# Tuning a helical minibinder against an ArsR-type domain

The target was an HTH arsR-type domain-containing protein from Candidatus Bipolaricaulota, and the sequence used may be just one domain of it. The site combined two largely helical stretches, one near each end of the chain.

Target sequence: MTVEMDRASGYTSVVERGVMELAKACSALGNAERVRIISYLLARRGSHCGQIAGALGMSSSAFSYHLRLLEEAGLVKRNRNGRLHCLSLTPALEDLLSVGVRRTLAKEGTRWTRKSNAR

Starting binder, 63 residues: MTKEERLKRLIKRASIYFALYKKVQSKIAEEGDTSPIEPLIPLIKLIGEVLEEMEKVMKEIAQ

Modelled complex:
């Protein structure tokens, strides 16, 4: 990502929108609980909301709050599958997290997905 | 300090934080299982805060 100053006196609304979108994405990733959600989804794609909240030991209200921020930032999307809502990661995540970091986070995430299966 | 000068300083700060962010990511990729992810979190949070302030100043300039 590159942020450029156009001129001292002028920025366009397009630059403002790009900065706002990037700010949301960075702020969404700036929280350990939200990173744990991302790690889980990197390890197990298409998980349901209840599975993730339970596996991570989050209350329903805490999970809903963090999910809303991730959705607003464009990093997670919700897809309905019958009665259940499945969560998936968006390509926007790749702009902020390198493949190496995503691989490491996926490894951390397997700790939570296997724990939920063991019960 | 003018709003334009403040914006230039914020852009420079964001650029510095992004450069450091990329270096930390490279260390994690290079070192693998021994490199903690935790240093990325406060850094990307700081980047988000600087970008939010930039957006506010850009709005003020546009008005």
């Amino acid at each position: 990502m590159t942020v450029e100053m156009d001129r001292a006196s002028g920025y366009t609304s397009v630059v403002e929108r790009g900065v706002m979108e990037l700010a949301k994405a960075c702020s969404a990733l700036g929280n350990a609980e939200r990173v744990r959600i991302i790690s889980y989804l990197l390890a197990r794609r298409g998980s349901h909301c209840g599975q993730i909240a339970g596996a991570l030991g989050m209350s329903s209200s805490a999970f809903s709050y963090h999910l809303r921020l991730l959705e607003e930032a464009g990093l997670v999307k919700r897809n309905r599958n019958g009665r259940l809502h499945c969560l998936s990661l968006t390509p926007a995540l790749e702009d902020l997290l390198s493949v190496g970091v995503r691989r490491t986070l996926a490894k951390e995430g397997t700790r939570w997905t296997r724990k939920s299966n063991a019960r | 300090m003018t709003k334009e000068e403040r914006l230039k300083r914020l852009i420079k700060r964001a650029s510095i934080y992004f450069a450091l962010y990329k270096k930390v990511q490279s260390k994690i990729a290079e070192e693998g299982d021994t490199s903690p992810i935790e240093p990325l979190i406060p850094l990307i949070k700081l980047i988000g805060e600087v970008l939010e302030e930039m957006e506010k100043v850009m709005k003020e300039i546009a008005q």

All structures and binding effects described here were computed, and nothing was measured.

The binder had two helices joined by a loop. Helix 1 reached from the target's N-terminus to its L96–T104 patch, while helix 2 lay along target residues V15 to V35. Each variant was built on the current lead, initially the starting design, and every change refers to the binder.

## 1. F18D/I28V/E55N/I61F

F18D/I28V/E55N/I61F ranked far worse than the start. No reliable pose emerged, so the new contacts were unknown. F18 had packed on target M1 and L22, I28 on V101 and T104, and E55 on M20, while I61 had no stable partner. A charged aspartate facing a hydrophobic patch was a plausible problem, though not one tested alone.

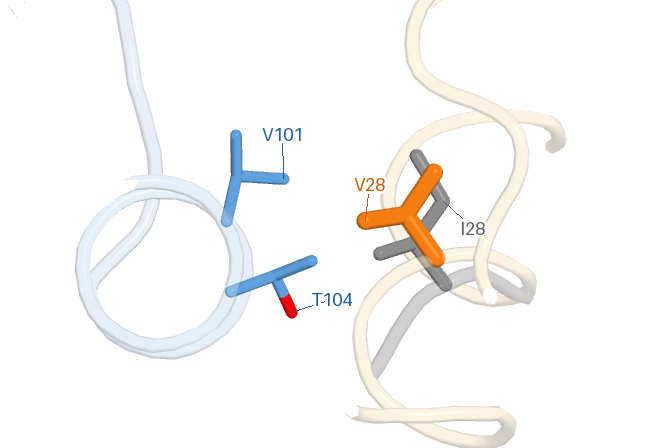
I28V beside target V101 and T104, with the old side chain gray, the new one orange and target residues blue. These views use one predicted model apiece and draw its polar contacts as dashes; the description keeps to bonds found in a majority of the models.

## 2. L7W/K8M/Q25H/E55M

In silico, L7W/K8M/Q25H/E55M underperformed by a wide margin. Positions 7 and 8 both lost target M5. Q25 had hydrogen-bonded to target S98 and to the backbones of L96 and S98; histidine kept only the S98 backbone bond, although it still packed there. M55 shifted from target M20 to E16 and V19, and binder F18 and L40 lost L22 and V101, suggesting a broadly loosened fit.

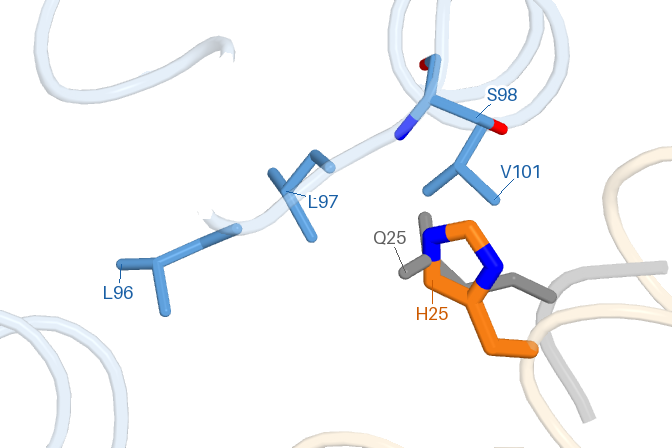
Q25H with target L96, L97, S98 and V101.

## 3. E4W/F18Y

E4W/F18Y was far inferior by the score. The complex could not be modelled with confidence. E4 had made no lasting contact, whereas F18 had rested on target M1 and L22. Tyrosine's hydroxyl may have suited that nonpolar spot poorly, but the bulky tryptophan could also have been responsible.

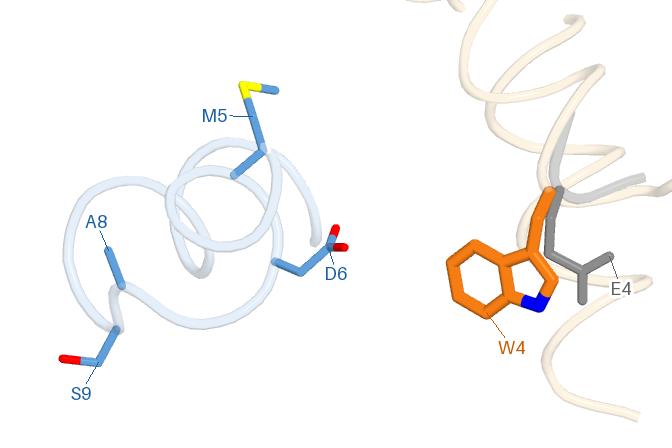
E4W near target M5, D6, A8 and S9.

## 4. I44L/A62R

I44L/A62R ranked better and became the current lead. Leucine packed on target C26 and L29, just as isoleucine had. Near the end of helix 2, A62 had only grazed target E16, but the long, positive arginine formed a salt bridge with it. That was the clearest gain in contacts, though neither change was isolated. Binder E52 meanwhile lost its hydrogen bond to target S27.

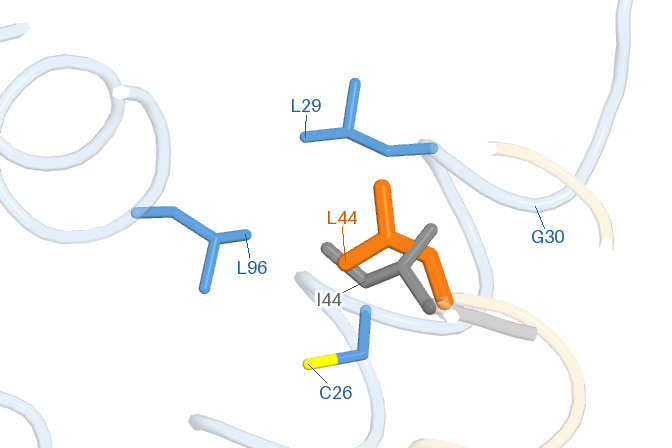
I44L with target C26, L29, G30 and L96.

## 5. Y21F/V24T/E52R/E55Y

Y21F/V24T/E52R/E55Y outperformed the current lead in silico and replaced it. R52 restored a hydrogen bond to target S27. E55 had sat close to the like-charged target E16, and tyrosine removed that presumed repulsion while packing on both E16 and M20. F21 stayed against target L96 but gave up the hydrogen bond to its backbone, and position 24 remained out of contact. The credit could not be divided among these changes.

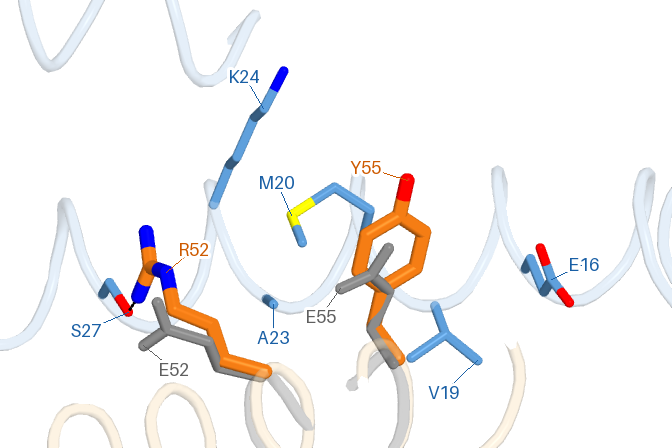
E55Y and E52R with target E16, V19, M20, A23, K24 and S27.

## 6. I28L/I47M

I28L/I47M ranked about level and was not kept. L28 lost target T104 and only brushed V101, while M47 took over the packing on C26. Binder L44 picked up target L96, possibly offsetting the loss.

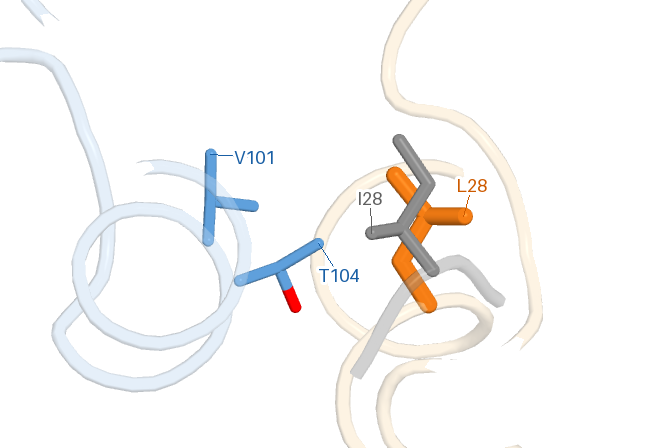
I28L beside target V101 and T104.

## 7. S35A/E53Q

The score barely distinguished S35A/E53Q from the current lead, which stayed. In the loop, position 35 traded a glancing contact with target E108 for one with T104. Position 53 had no regular partner in either form, so little was at stake.

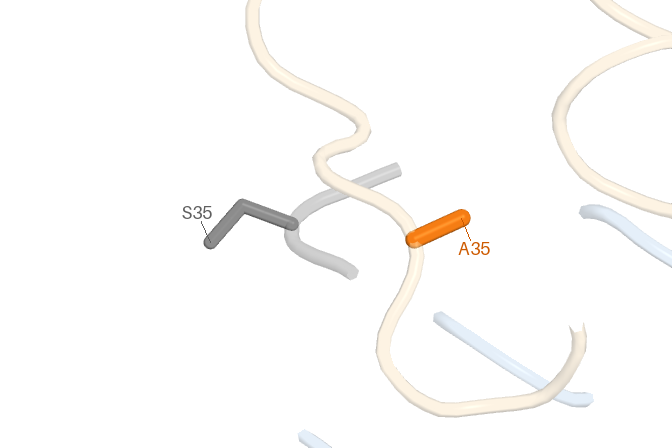
S35A, with the old binder overlaid on the new pose and no target residue near enough to draw.

## 8. P39K/I47M

P39K/I47M performed much like the current lead and was set aside. Neither proline nor lysine at 39 engaged the target. M47 again covered target C26, suggesting that either hydrophobic side chain could serve there.

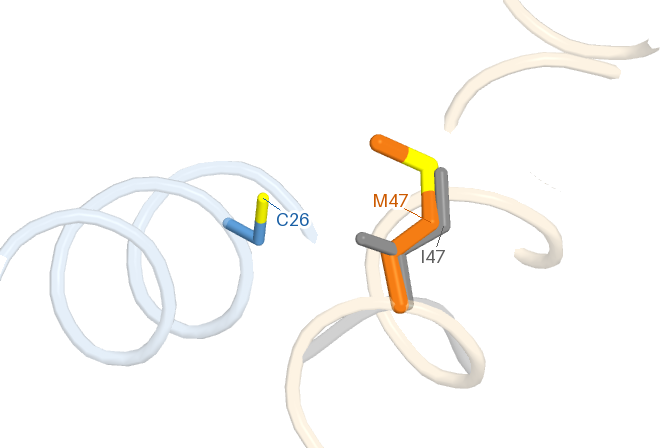
I47M against target C26.

## 9. F18K/I28D/P36E/R62K

F18K/I28D/P36E/R62K was inferior by the score. K62 preserved the salt bridge to target E16, though not arginine's packing. The other changes put charges in place of nonpolar side chains: K18 hardly reached target L22, D28 lost V101 and T104, and E36 lost T104 and E108. Binder F21 also came off target L96. The lost packing seemed the likeliest cause.

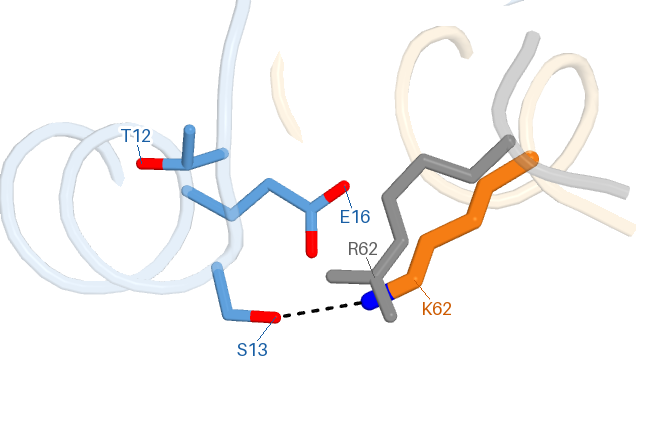
R62K with target T12, S13 and E16.

## 10. L40M/K59N

With L40M/K59N the ranking hardly moved, and the current lead remained. Methionine packed on target V101 as leucine had, preserving a hydrophobic contact. Position 59 merely skimmed target E16 before and after.

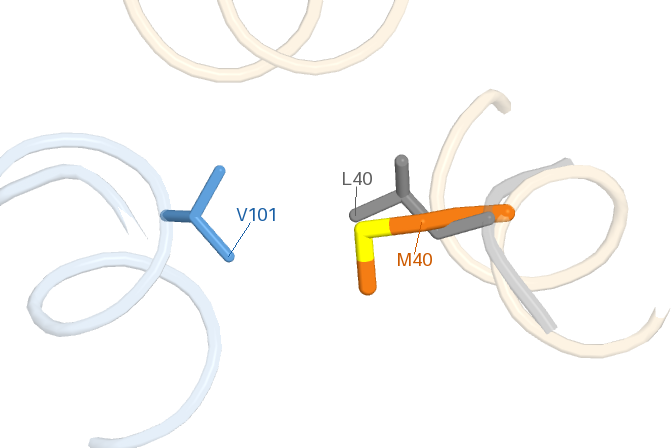
L40M against target V101.

## 11. F21L/Q25R/L44R/R52P

F21L/Q25R/L44R/R52P fell far down the ranking. No trustworthy pose was found. Arginines replaced both Q25, with its hydrogen bonds to target L96 and S98, and L44, which had lain on nonpolar C26 and L29. Proline removed the side chain bonded to target S27 and might have bent helix 2. Any of these, or shrinking F21 against target L96, could have contributed.

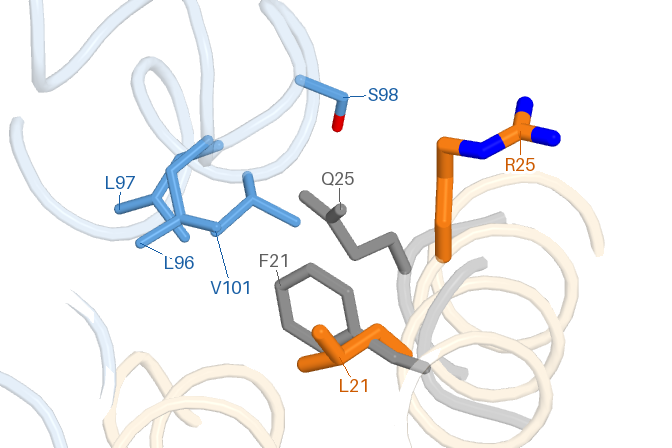
Q25R and F21L by target L96, L97, S98 and V101, with the variant overlaid on the earlier design's pose.

## 12. Q25L/K45E

Q25L/K45E badly underperformed in silico. Leucine's side chain cannot hydrogen-bond, and of all Q25's contacts only the packing on target V101 survived. E45 just grazed target C26 and G30, where lysine had packed on G30. Binder F21 lost target L96, and I28 and L40 lost V101. Q25 may therefore have held this whole region in place, although K45E was not ruled out.

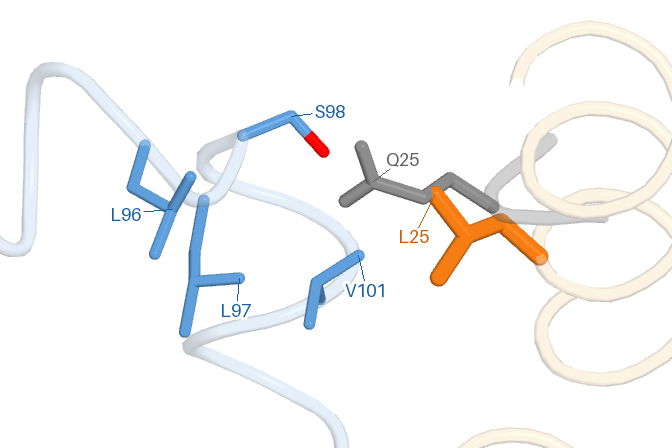
Q25L with target L96, L97, S98 and V101.

## 13. I28L/L44N

I28L/L44N ranked much worse. N44 kept target L29 but lost C26, and L28 had no dependable contact. Because I28L had been tolerated in variant 6, the more likely cause was the polar asparagine on a hydrophobic surface.

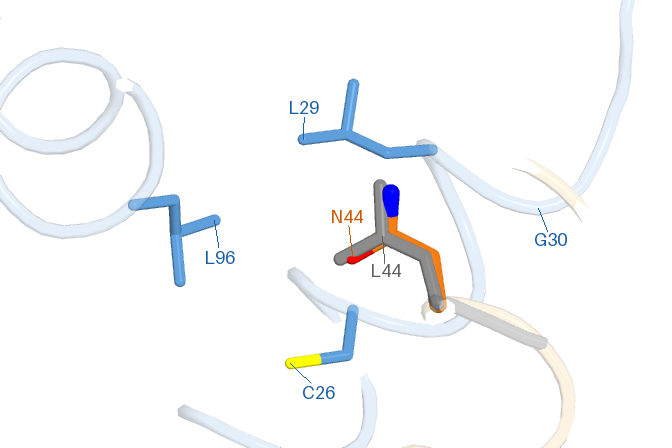
L44N with target C26, L29, G30 and L96.

## 14. I28L/Y55A

By the score, I28L/Y55A was comparable to the current lead and did not displace it. L28 held target V101 but not T104, and A55 held M20 but not E16. Binder L7 and K59 gained packing on target Y11 and E16, respectively. The aromatic ring at 55 appeared dispensable, and alanine likewise kept negative charge away from E16.

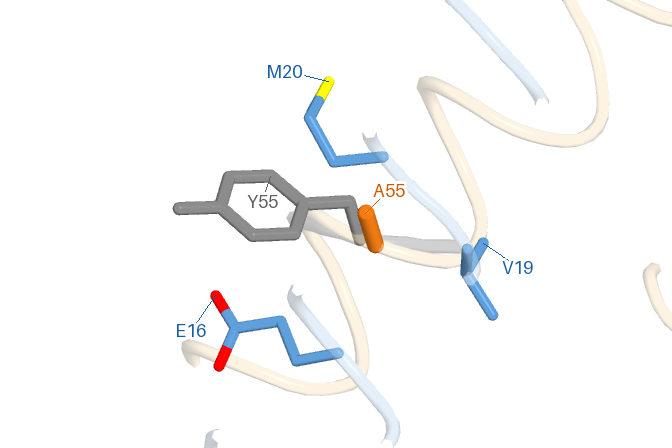
Y55A with target E16, V19 and M20.

## 15. F21L/R52E

F21L/R52E finished roughly even in silico and was not carried forward. L21 made only faint contact with target L96, and E52 lost the hydrogen bond to S27, just brushing A23. Neither original contact seemed essential.

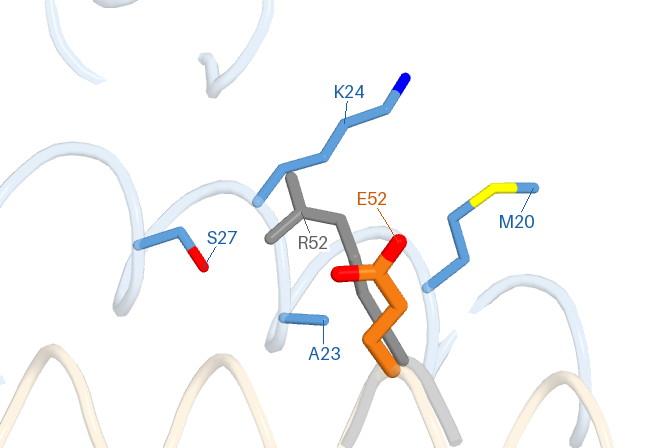
R52E with target M20, A23, K24 and S27.

## 16. D33S/L44R/L51Y/M54L

D33S/L44R/L51Y/M54L ranked far worse. The binder took a different pose, in which none of the four positions kept a consistent contact. Gone were D33's salt bridge to target K107, L44's packing on C26 and L29, L51's on V19, L22 and A23, and M54's light touch on V19. Charge at 44 and extra bulk at 51 plausibly prevented helix 2 from seating.

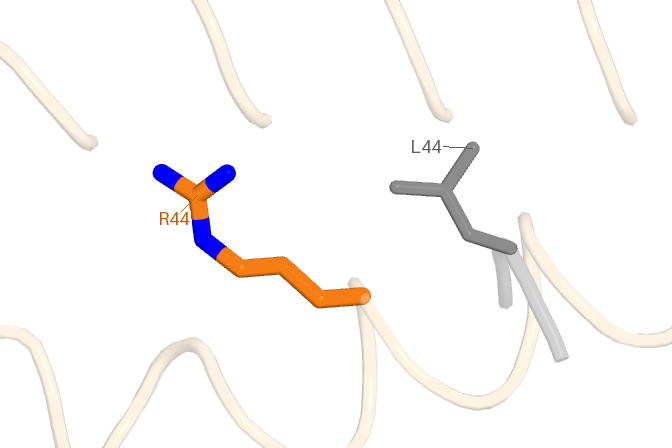
L44R, with the old binder overlaid on the new pose and no target residue close enough to show.

## What this target wants from a binder

The best design was variant 5, carrying Y21F/V24T/I44L/E52R/E55Y/A62R. It ranked far better than the start, and its interface was predicted with confidence.

Final sequence: MTKEERLKRLIKRASIYFALFKKTQSKIAEEGDTSPIEPLIPLLKLIGEVLREMYKVMKEIRQ

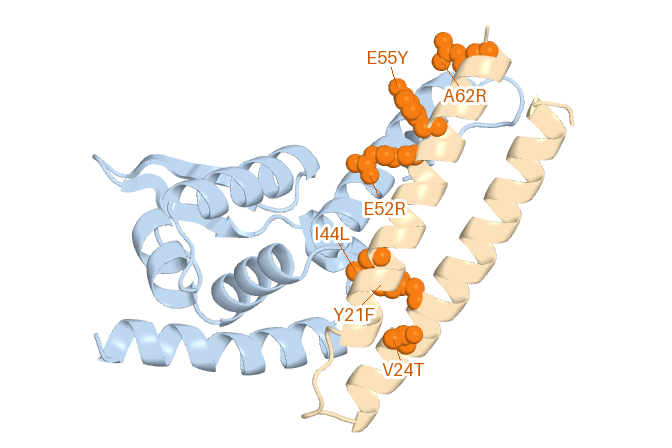
The final complex, with the target pale blue, the binder pale orange and side chains that differ from the start as orange spheres.

The predictions favored a hydrophobic stripe along binder helix 2: I41 on target G30–A32 and V35, L44 on C26 and L29, isoleucine or methionine at 47 on C26, and L51 on V19, L22 and A23. On helix 1 they favored F18 against target L22 and Q25 hydrogen-bonding to L96 and S98. Every variant replacing either one ranked lower, though always with other changes present. Nonpolar side chains at binder 28 and 40 suited target V101.

Around target E16, the better-ranked designs had a positive residue at binder 62 and an uncharged one at 55. Positions 21, 35, 39, 52, 53 and 59 tolerated the tested substitutions in at least some combinations. The modelled results argued against polar or charged side chains at 44, charges at 18 and 28, and giving up Q25's hydrogen bonds, and, less directly, against extra bulk at 51 or proline in the middle of helix 2.